Mutating a nanobody against ribosomal protein S8

The target was the 30S ribosomal protein S8 of Culex pipiens.

Target sequence: MTKNNLTNDLRKLQSTLKSKKPIQLDNNQLKSCLIAEKLAKNAANGKIIINSEVQKIVMVKPKPIKKKKIVDFLKSSRILPTITGHVLMSTTRGLMTHHQAIQDQTGGIILAIIY

Starting nanobody, numbered sequentially along the chain: EVQLQASGGGLVQAGGSLRLSCAASGRTSSNYIMAWFRQAPGKEREFVTAINWLLGTTSYTDSVKGRFTISRDNAKNTVYLEMNSLKPEDTAVYYCATPSRAYILRPDGESNYEYWGQGTQVTVSS

A model of the two together, with the target as the first chain:
Amino acid sequence: MTKNNLTNDLRKLQSTLKSKKPIQLDNNQLKSCLIAEKLAKNAANGKIIINSEVQKIVMVKPKPIKKKKIVDFLKSSRILPTITGHVLMSTTRGLMTHHQAIQDQTGGIILAIIY
Amino acid sequence: EVQLQASGGGLVQAGGSLRLSCAASGRTSSNYIMAWFRQAPGKEREFVTAINWLLGTTSYTDSVKGRFTISRDNAKNTVYLEMNSLKPEDTAVYYCATPSRAYILRPDGESNYEYWGQGTQVTVSS
Repeated sequence: MTKNNLTNDLRKLQSTLKSKKPIQLDNNQLKSCLIAEKLAKNAANGKIIINSEVQKIVMVKPKPIKKKKIVDFLKSSRILPTITGHVLMSTTRGLMTHHQAIQDQTGGIILAIIY
Repeated sequence: EVQLQASGGGLVQAGGSLRLSCAASGRTSSNYIMAWFRQAPGKEREFVTAINWLLGTTSYTDSVKGRFTISRDNAKNTVYLEMNSLKPEDTAVYYCATPSRAYILRPDGESNYEYWGQGTQVTVSS
């Protein structure tokens, strides 16, 4: 379950940001997270299409963050260049965005930024 | 269900000031983004400004930067738009809007906002 090609899948998504063509992801947790957050939609044959409004995906050096520090980190680091955007996190409950992690009151490891 | 009540519009001379209010009621506890849009006669609705009060950040369209300020009163669940140095080009119906989800990808994307107030008219005479 947790053996994943997360980096490879994120690079696949990066490569389709302009074309928005359907792609196959190997990491099921990433696929589920992207669809739940409306960052992607299902397409034919189990493929997905990245949301047309996504402009950039930035992979970052993994950084553990405690649940109570997520908001402070986002504020101080200015890691999100706009008032919107999603920070992808690996948690004990699976891959999720910082929005879901804050709501679930869980910490985790920051992996990527999608905006 | 979220209900938005926009108020504070009126007639003002060029160079004047107005403060708009948007009071939110209903289930908004997980949502921390509110935006103002405006629609002038014969034009498409356009983004003016947005606030994310979880992060304390704001975004403004270029034409209002330095003249308009968006803010939020945490106690009243109300977002304000302070408009200074008003110009005839600012004449429009101003709408507040909020998304149905906690986050959206782009603050200026009209389709990202599910809930809209009824609007309040701002008229700036020369």

All structures here were computed, and each change in binding reflects how a structure predictor rated the interface, not a measurement.

The first mutant combined Trp53→Gly in the nanobody's CDR2 with Ala102→Arg in CDR3. Neither original residue had a steady contact with the target. Computed binding went up, and both mutations were kept. Gly53 made no lasting contact, but Arg102 formed a salt bridge with target Glu37, lay against His99 and hydrogen-bonded to Gln100. A long cationic side chain probably suited this acidic, polar patch, although it was not tested alone.

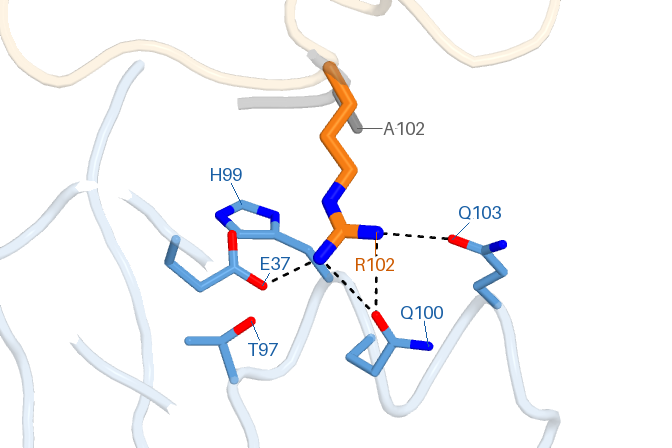
Ala102→Arg near target Glu37, His99 and Gln100, with the old side chain gray, the new one orange and target residues blue. These views use one predicted model apiece and draw its polar contacts as dashes; the text counts only contacts that most of the models share.

Next came Ile104→Val and Gly109→Lys, both in CDR3. Ile104 had rested against target Thr84, while Gly109 had no regular partner. Computed binding stayed about level, and the pair was set aside. Valine only grazed Thr84 and lysine only grazed target Glu53, apparently adding little.

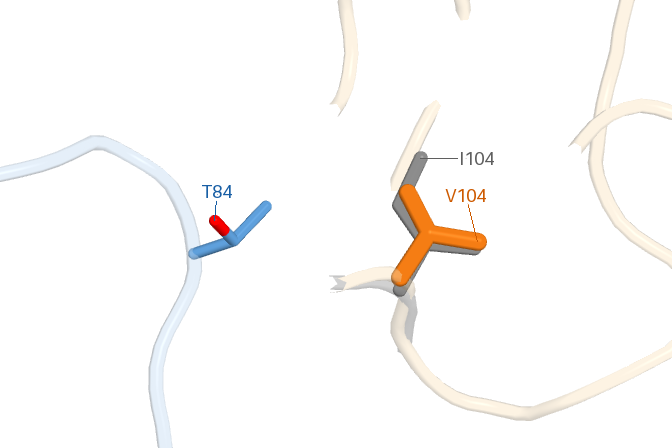
Ile104→Val beside target Thr84.

Asn52→Met replaced a CDR2 residue that touched target Ile83 and hydrogen-bonded to its backbone. Computed binding fell sharply. The nanobody could no longer be placed reliably, plausibly because methionine is longer and cannot supply the amide's hydrogen bond.

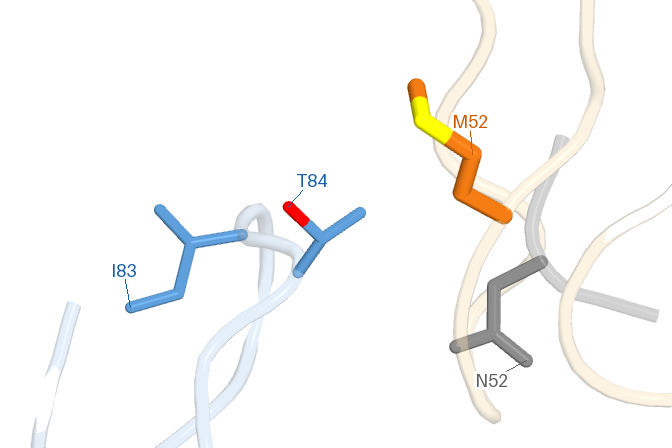
Asn52→Met near target Ile83 and Thr84.

Ile104→Val, at the contact with target Thr84, was then paired with Ser111→Glu, at a CDR3 position with no steady contact. Computed binding went down, leaving the binding mode uncertain. The added negative charge may have been unwelcome, but its effect could not be separated from the valine's.

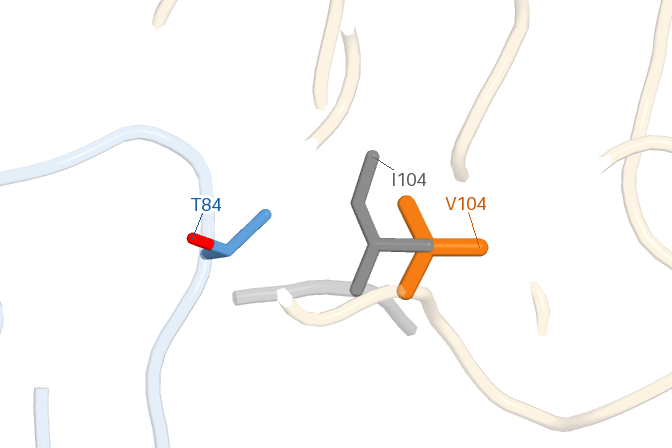
Ile104→Val with target Thr84.

Ser59→Phe enlarged a CDR2 residue lying against target Ile83. The result was a drop in computed binding, with no dependable model of the complex. An aromatic ring can suit an isoleucine neighbor, but there may have been too little room for one here.

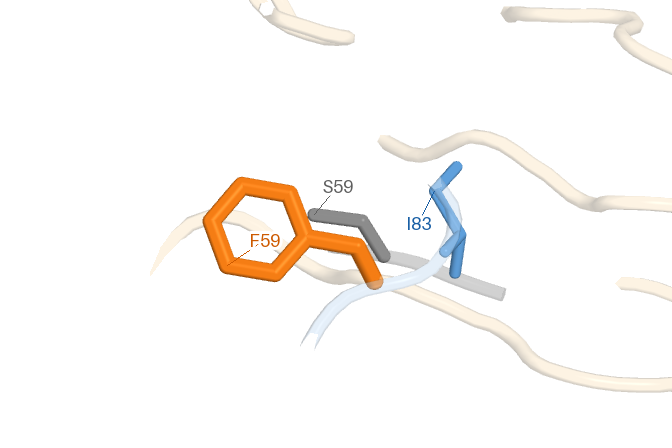
Ser59→Phe beside target Ile83.

In CDR3, Arg106→Leu altered a side chain that leaned on target Glu53. Computed binding went down steeply, and the nanobody's position became doubtful. Leucine offers a carboxylate neither positive charge nor hydrogen bonds, which probably made it a poor neighbor.

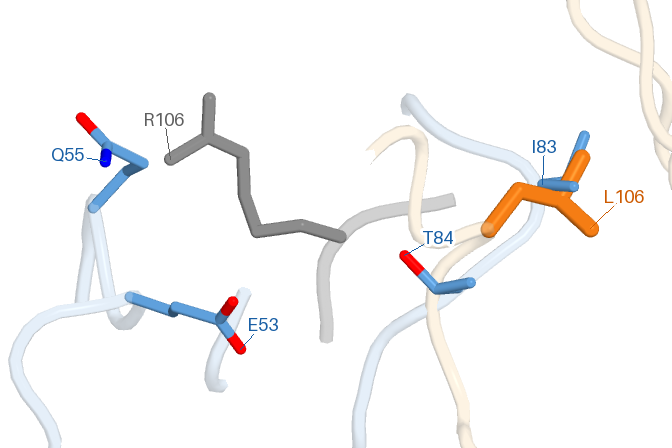
Arg106→Leu, overlaid on the earlier design's pose, near target Glu53 and Gln55.

The next mutant carried Pro107→Val and Ser111→Glu in CDR3. The proline had touched target Ile83 and Thr84, and the serine had no consistent partner. Computed binding was essentially unchanged, so neither was adopted. Valine preserved the proline's contacts, while Glu111 sat near the like charge of target Glu53, an unpromising arrangement that brought no clear net penalty here.

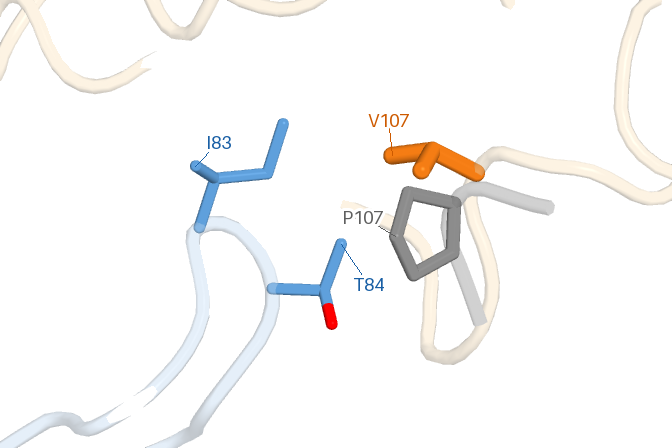
Pro107→Val beside target Ile83 and Thr84.

Pro107→Val, at the same contact with target Ile83 and Thr84, was also combined with Gly109→Lys, where glycine had not engaged the target. Computed binding rose, making this the best design so far. Valine retained both contacts, and Lys109 formed a salt bridge with target Glu53. Each mutation had appeared before without a gain, so they may have cooperated, with the replacement of proline letting the loop position the lysine.

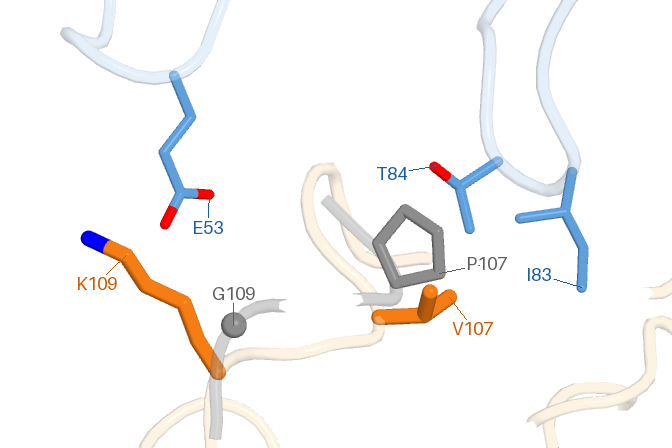
Pro107→Val and Gly109→Lys with target Glu53, Ile83 and Thr84.

Arg106→Gln returned to the CDR3 arginine lying against target Glu53. Computed binding declined, although glutamine still reached Glu53. Together with the larger loss for leucine, this suggested that polarity helped and positive charge helped more, even though the arginine showed no salt bridge.

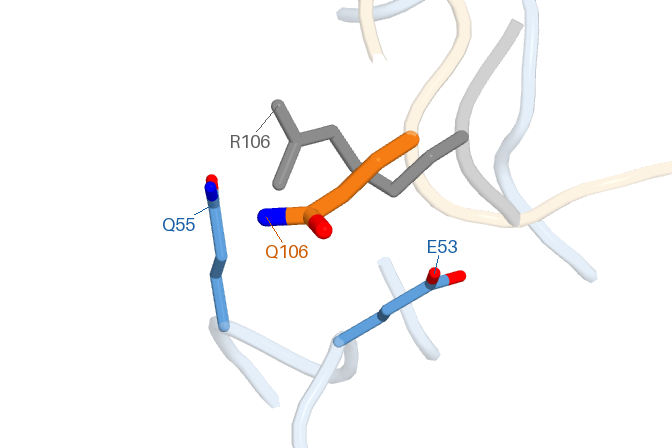
Arg106→Gln near target Glu53 and Gln55.

Arg102→Phe and Tyr103→Phe changed adjacent CDR3 residues. The arginine had been salt-bridged to target Glu37 and in contact with His99 and Gln100, while the tyrosine touched Glu37, His86 and His99. Computed binding dropped heavily, and no trustworthy arrangement emerged. Losing the arginine's charge and hydrogen bonding was a likely cause, though the missing tyrosine hydroxyl could also have mattered.

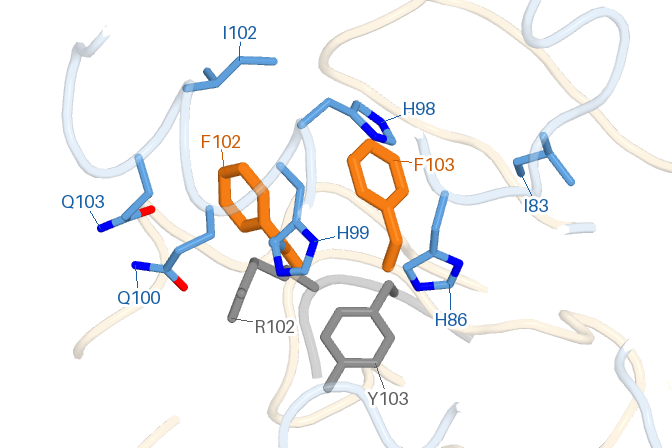
Arg102→Phe and Tyr103→Phe near target His86, His99 and Gln100.

Another CDR3 mutant joined Pro99→Gly, Ser100→Asn and Ile104→Val. The first two positions had no steady contacts, and Ile104 hydrogen-bonded through its backbone to target Thr84. Computed binding went up greatly, and all three were carried forward. Gly99 and Asn100 remained free of lasting contacts, and Val104 rested against Thr84. Elsewhere, Arg101 gained a hydrogen bond to target His99, Arg102 gained a backbone hydrogen bond to His86, and Leu55 reached Lys75, while contacts with target Lys38 and Val54, and Asn52's packing against Ile83, were lost. Since the valine had brought no gain in earlier pairings, a resettling of the more flexible loop seemed a plausible explanation.

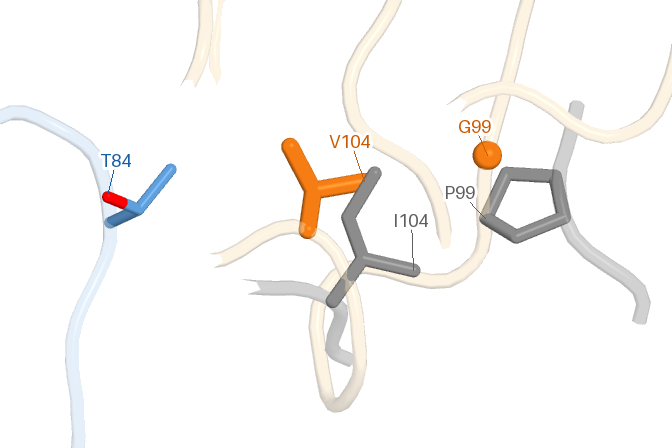
Ile104→Val and Pro99→Gly, shown with target Thr84.

Arg102→Thr, Val104→Ile and Ser111→Phe followed. Arg102 had been engaging target Glu37, His86, His99, Gln100 and Gln103, Val104 touched Thr84, and Ser111 brushed Glu53. A large fall in computed binding left the complex poorly defined. Threonine is probably too short, as well as uncharged, to stand in for the arginine, but the other mutations may have shared the blame.

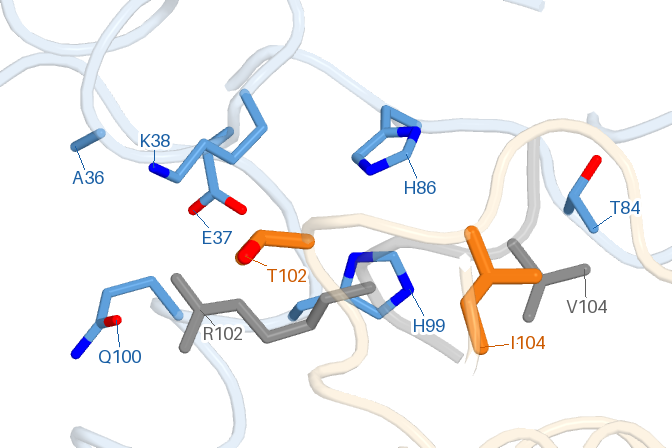
Arg102→Thr and Val104→Ile near target Glu37, Thr84, His99 and Gln100.

Ala50→Gly in CDR2 was tried with Arg102→Gln and Lys109→Ala. In the best design so far, Ala50 and Lys109 only skimmed target Ile83 and Glu53, respectively, while Arg102 held its network around Glu37. Computed binding went far down, with no convincing placement. Glutamine can donate hydrogen bonds but cannot form a salt bridge, and removing positive charge beside both glutamates may have been costly.

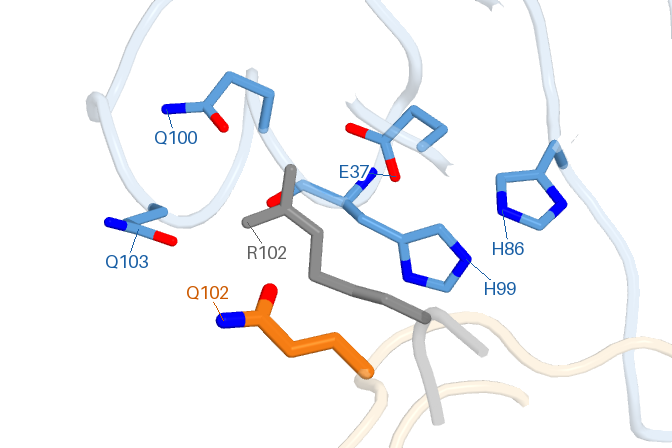
Arg102→Gln, overlaid on the earlier design's pose, with target Glu37, His86, His99, Gln100 and Gln103.

Arg101→Asn shortened a CDR3 residue that hydrogen-bonded to target His99. Computed binding improved, and the mutation was retained. Asn101 lay against His99, and Asn31 in CDR1 now hydrogen-bonded to that histidine. The compact side chain may have let CDR1 approach more closely.

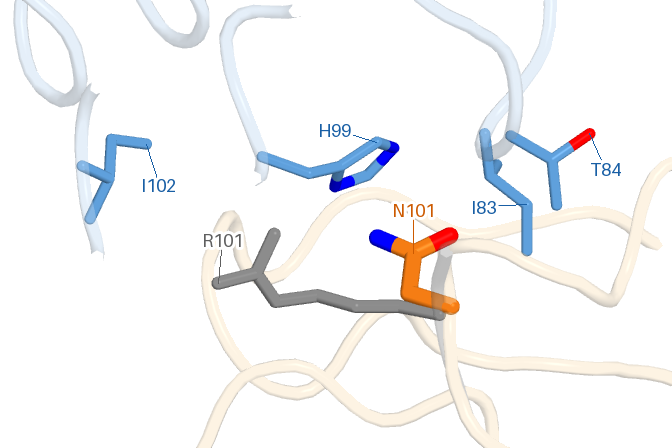
Arg101→Asn near target His99 and Ile102.

Thr58→Tyr in CDR2 came together with Arg102→Trp and Tyr103→Phe. Thr58 had lightly touched target Ile83, Arg102 had its salt bridge to Glu37 and neighboring hydrogen bonds, and Tyr103 lay against Glu37 and Lys38. Computed binding decreased markedly, and the model settled on no reliable pose. Aromatic bulk again seemed a poor substitute for the arginine's charge, though no mutation was isolated.

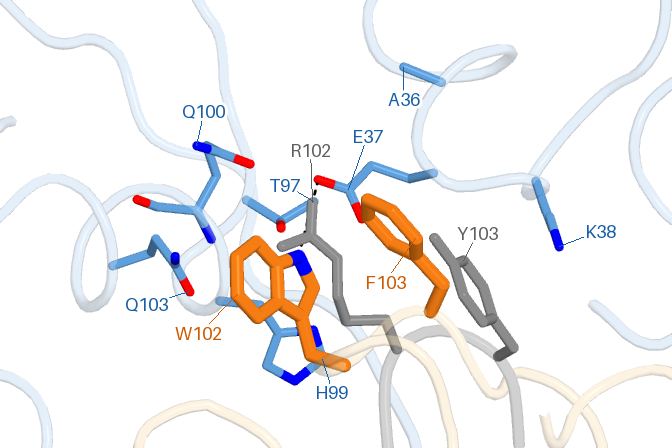
Arg102→Trp and Tyr103→Phe near target Glu37, Lys38, His99 and Gln100.

Leu54→Gly in CDR2 was paired with Asn101→Gln. The leucine had sat against target Val71, and the asparagine against His99. Computed binding went down substantially. Gly54 hardly reached Val71, and although Gln101 still touched His99, Asn31 lost its hydrogen bond there, while Ile33 and Thr57 parted from target Ile83. Both the lost hydrophobic contact and the longer side chain at position 101 may have loosened the fit.

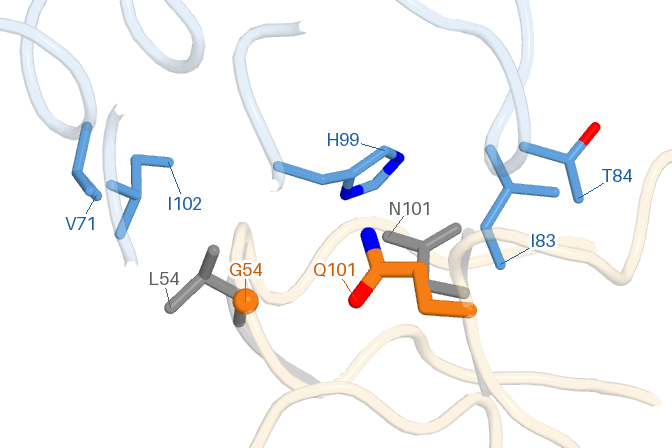
Asn101→Gln and Leu54→Gly with target Val71, Ile83 and His99.

The best design overall was the Arg101→Asn mutant, which also carried Trp53→Gly, Pro99→Gly, Ser100→Asn, Ala102→Arg, Ile104→Val, Pro107→Val and Gly109→Lys. Its interface was modelled with confidence, and its computed binding was far above that of the starting nanobody.

Final sequence: EVQLQASGGGLVQAGGSLRLSCAASGRTSSNYIMAWFRQAPGKEREFVTAINGLLGTTSYTDSVKGRFTISRDNAKNTVYLEMNSLKPEDTAVYYCATGNNRYVLRVDKESNYEYWGQGTQVTVSS

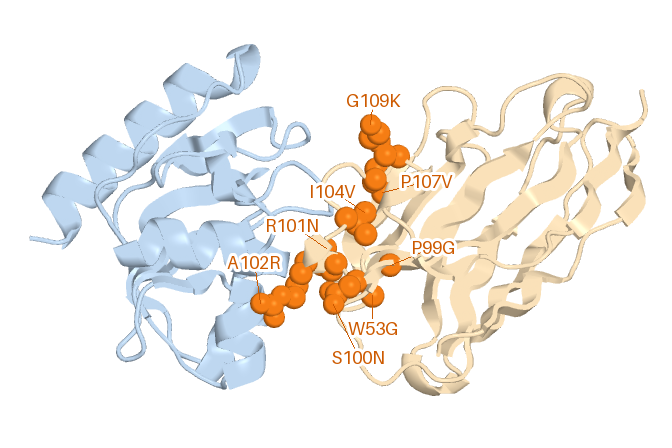
The final complex, with the target pale blue, the nanobody pale orange and side chains that differ from the start as orange spheres.

The predictions favored positive charge facing the target's Glu37 and Glu53. Nanobody Arg102 served the first and also hydrogen-bonded to target His86, Gln100 and Gln103. Every mutant that replaced this arginine fared far worse, though each had other changes. Target Glu53 was met by Arg106, Lys109 and the hydrogen bond of Asn112, and neutral replacements at position 106 lowered computed binding.

Around target Ile83 and Thr84, the models favored modest side chains and backbone hydrogen bonds, with Asn52 bonded to Ile83, Val104 and Leu105 bonded to Thr84, and Ile33, Thr57, Ser59 and Val107 surrounding Ile83. Nanobody Leu54 and Leu55 supplied hydrophobic cover for target Val71 and Leu74, while a compact Asn101 shared target His99 with Asn31. A flexible Gly99 at the base of CDR3 accompanied the largest predicted gain. The predictions argued against methionine at nanobody position 52, an aromatic ring at 59 and, less directly, stripping the side chain from 54 or lengthening the one at 101.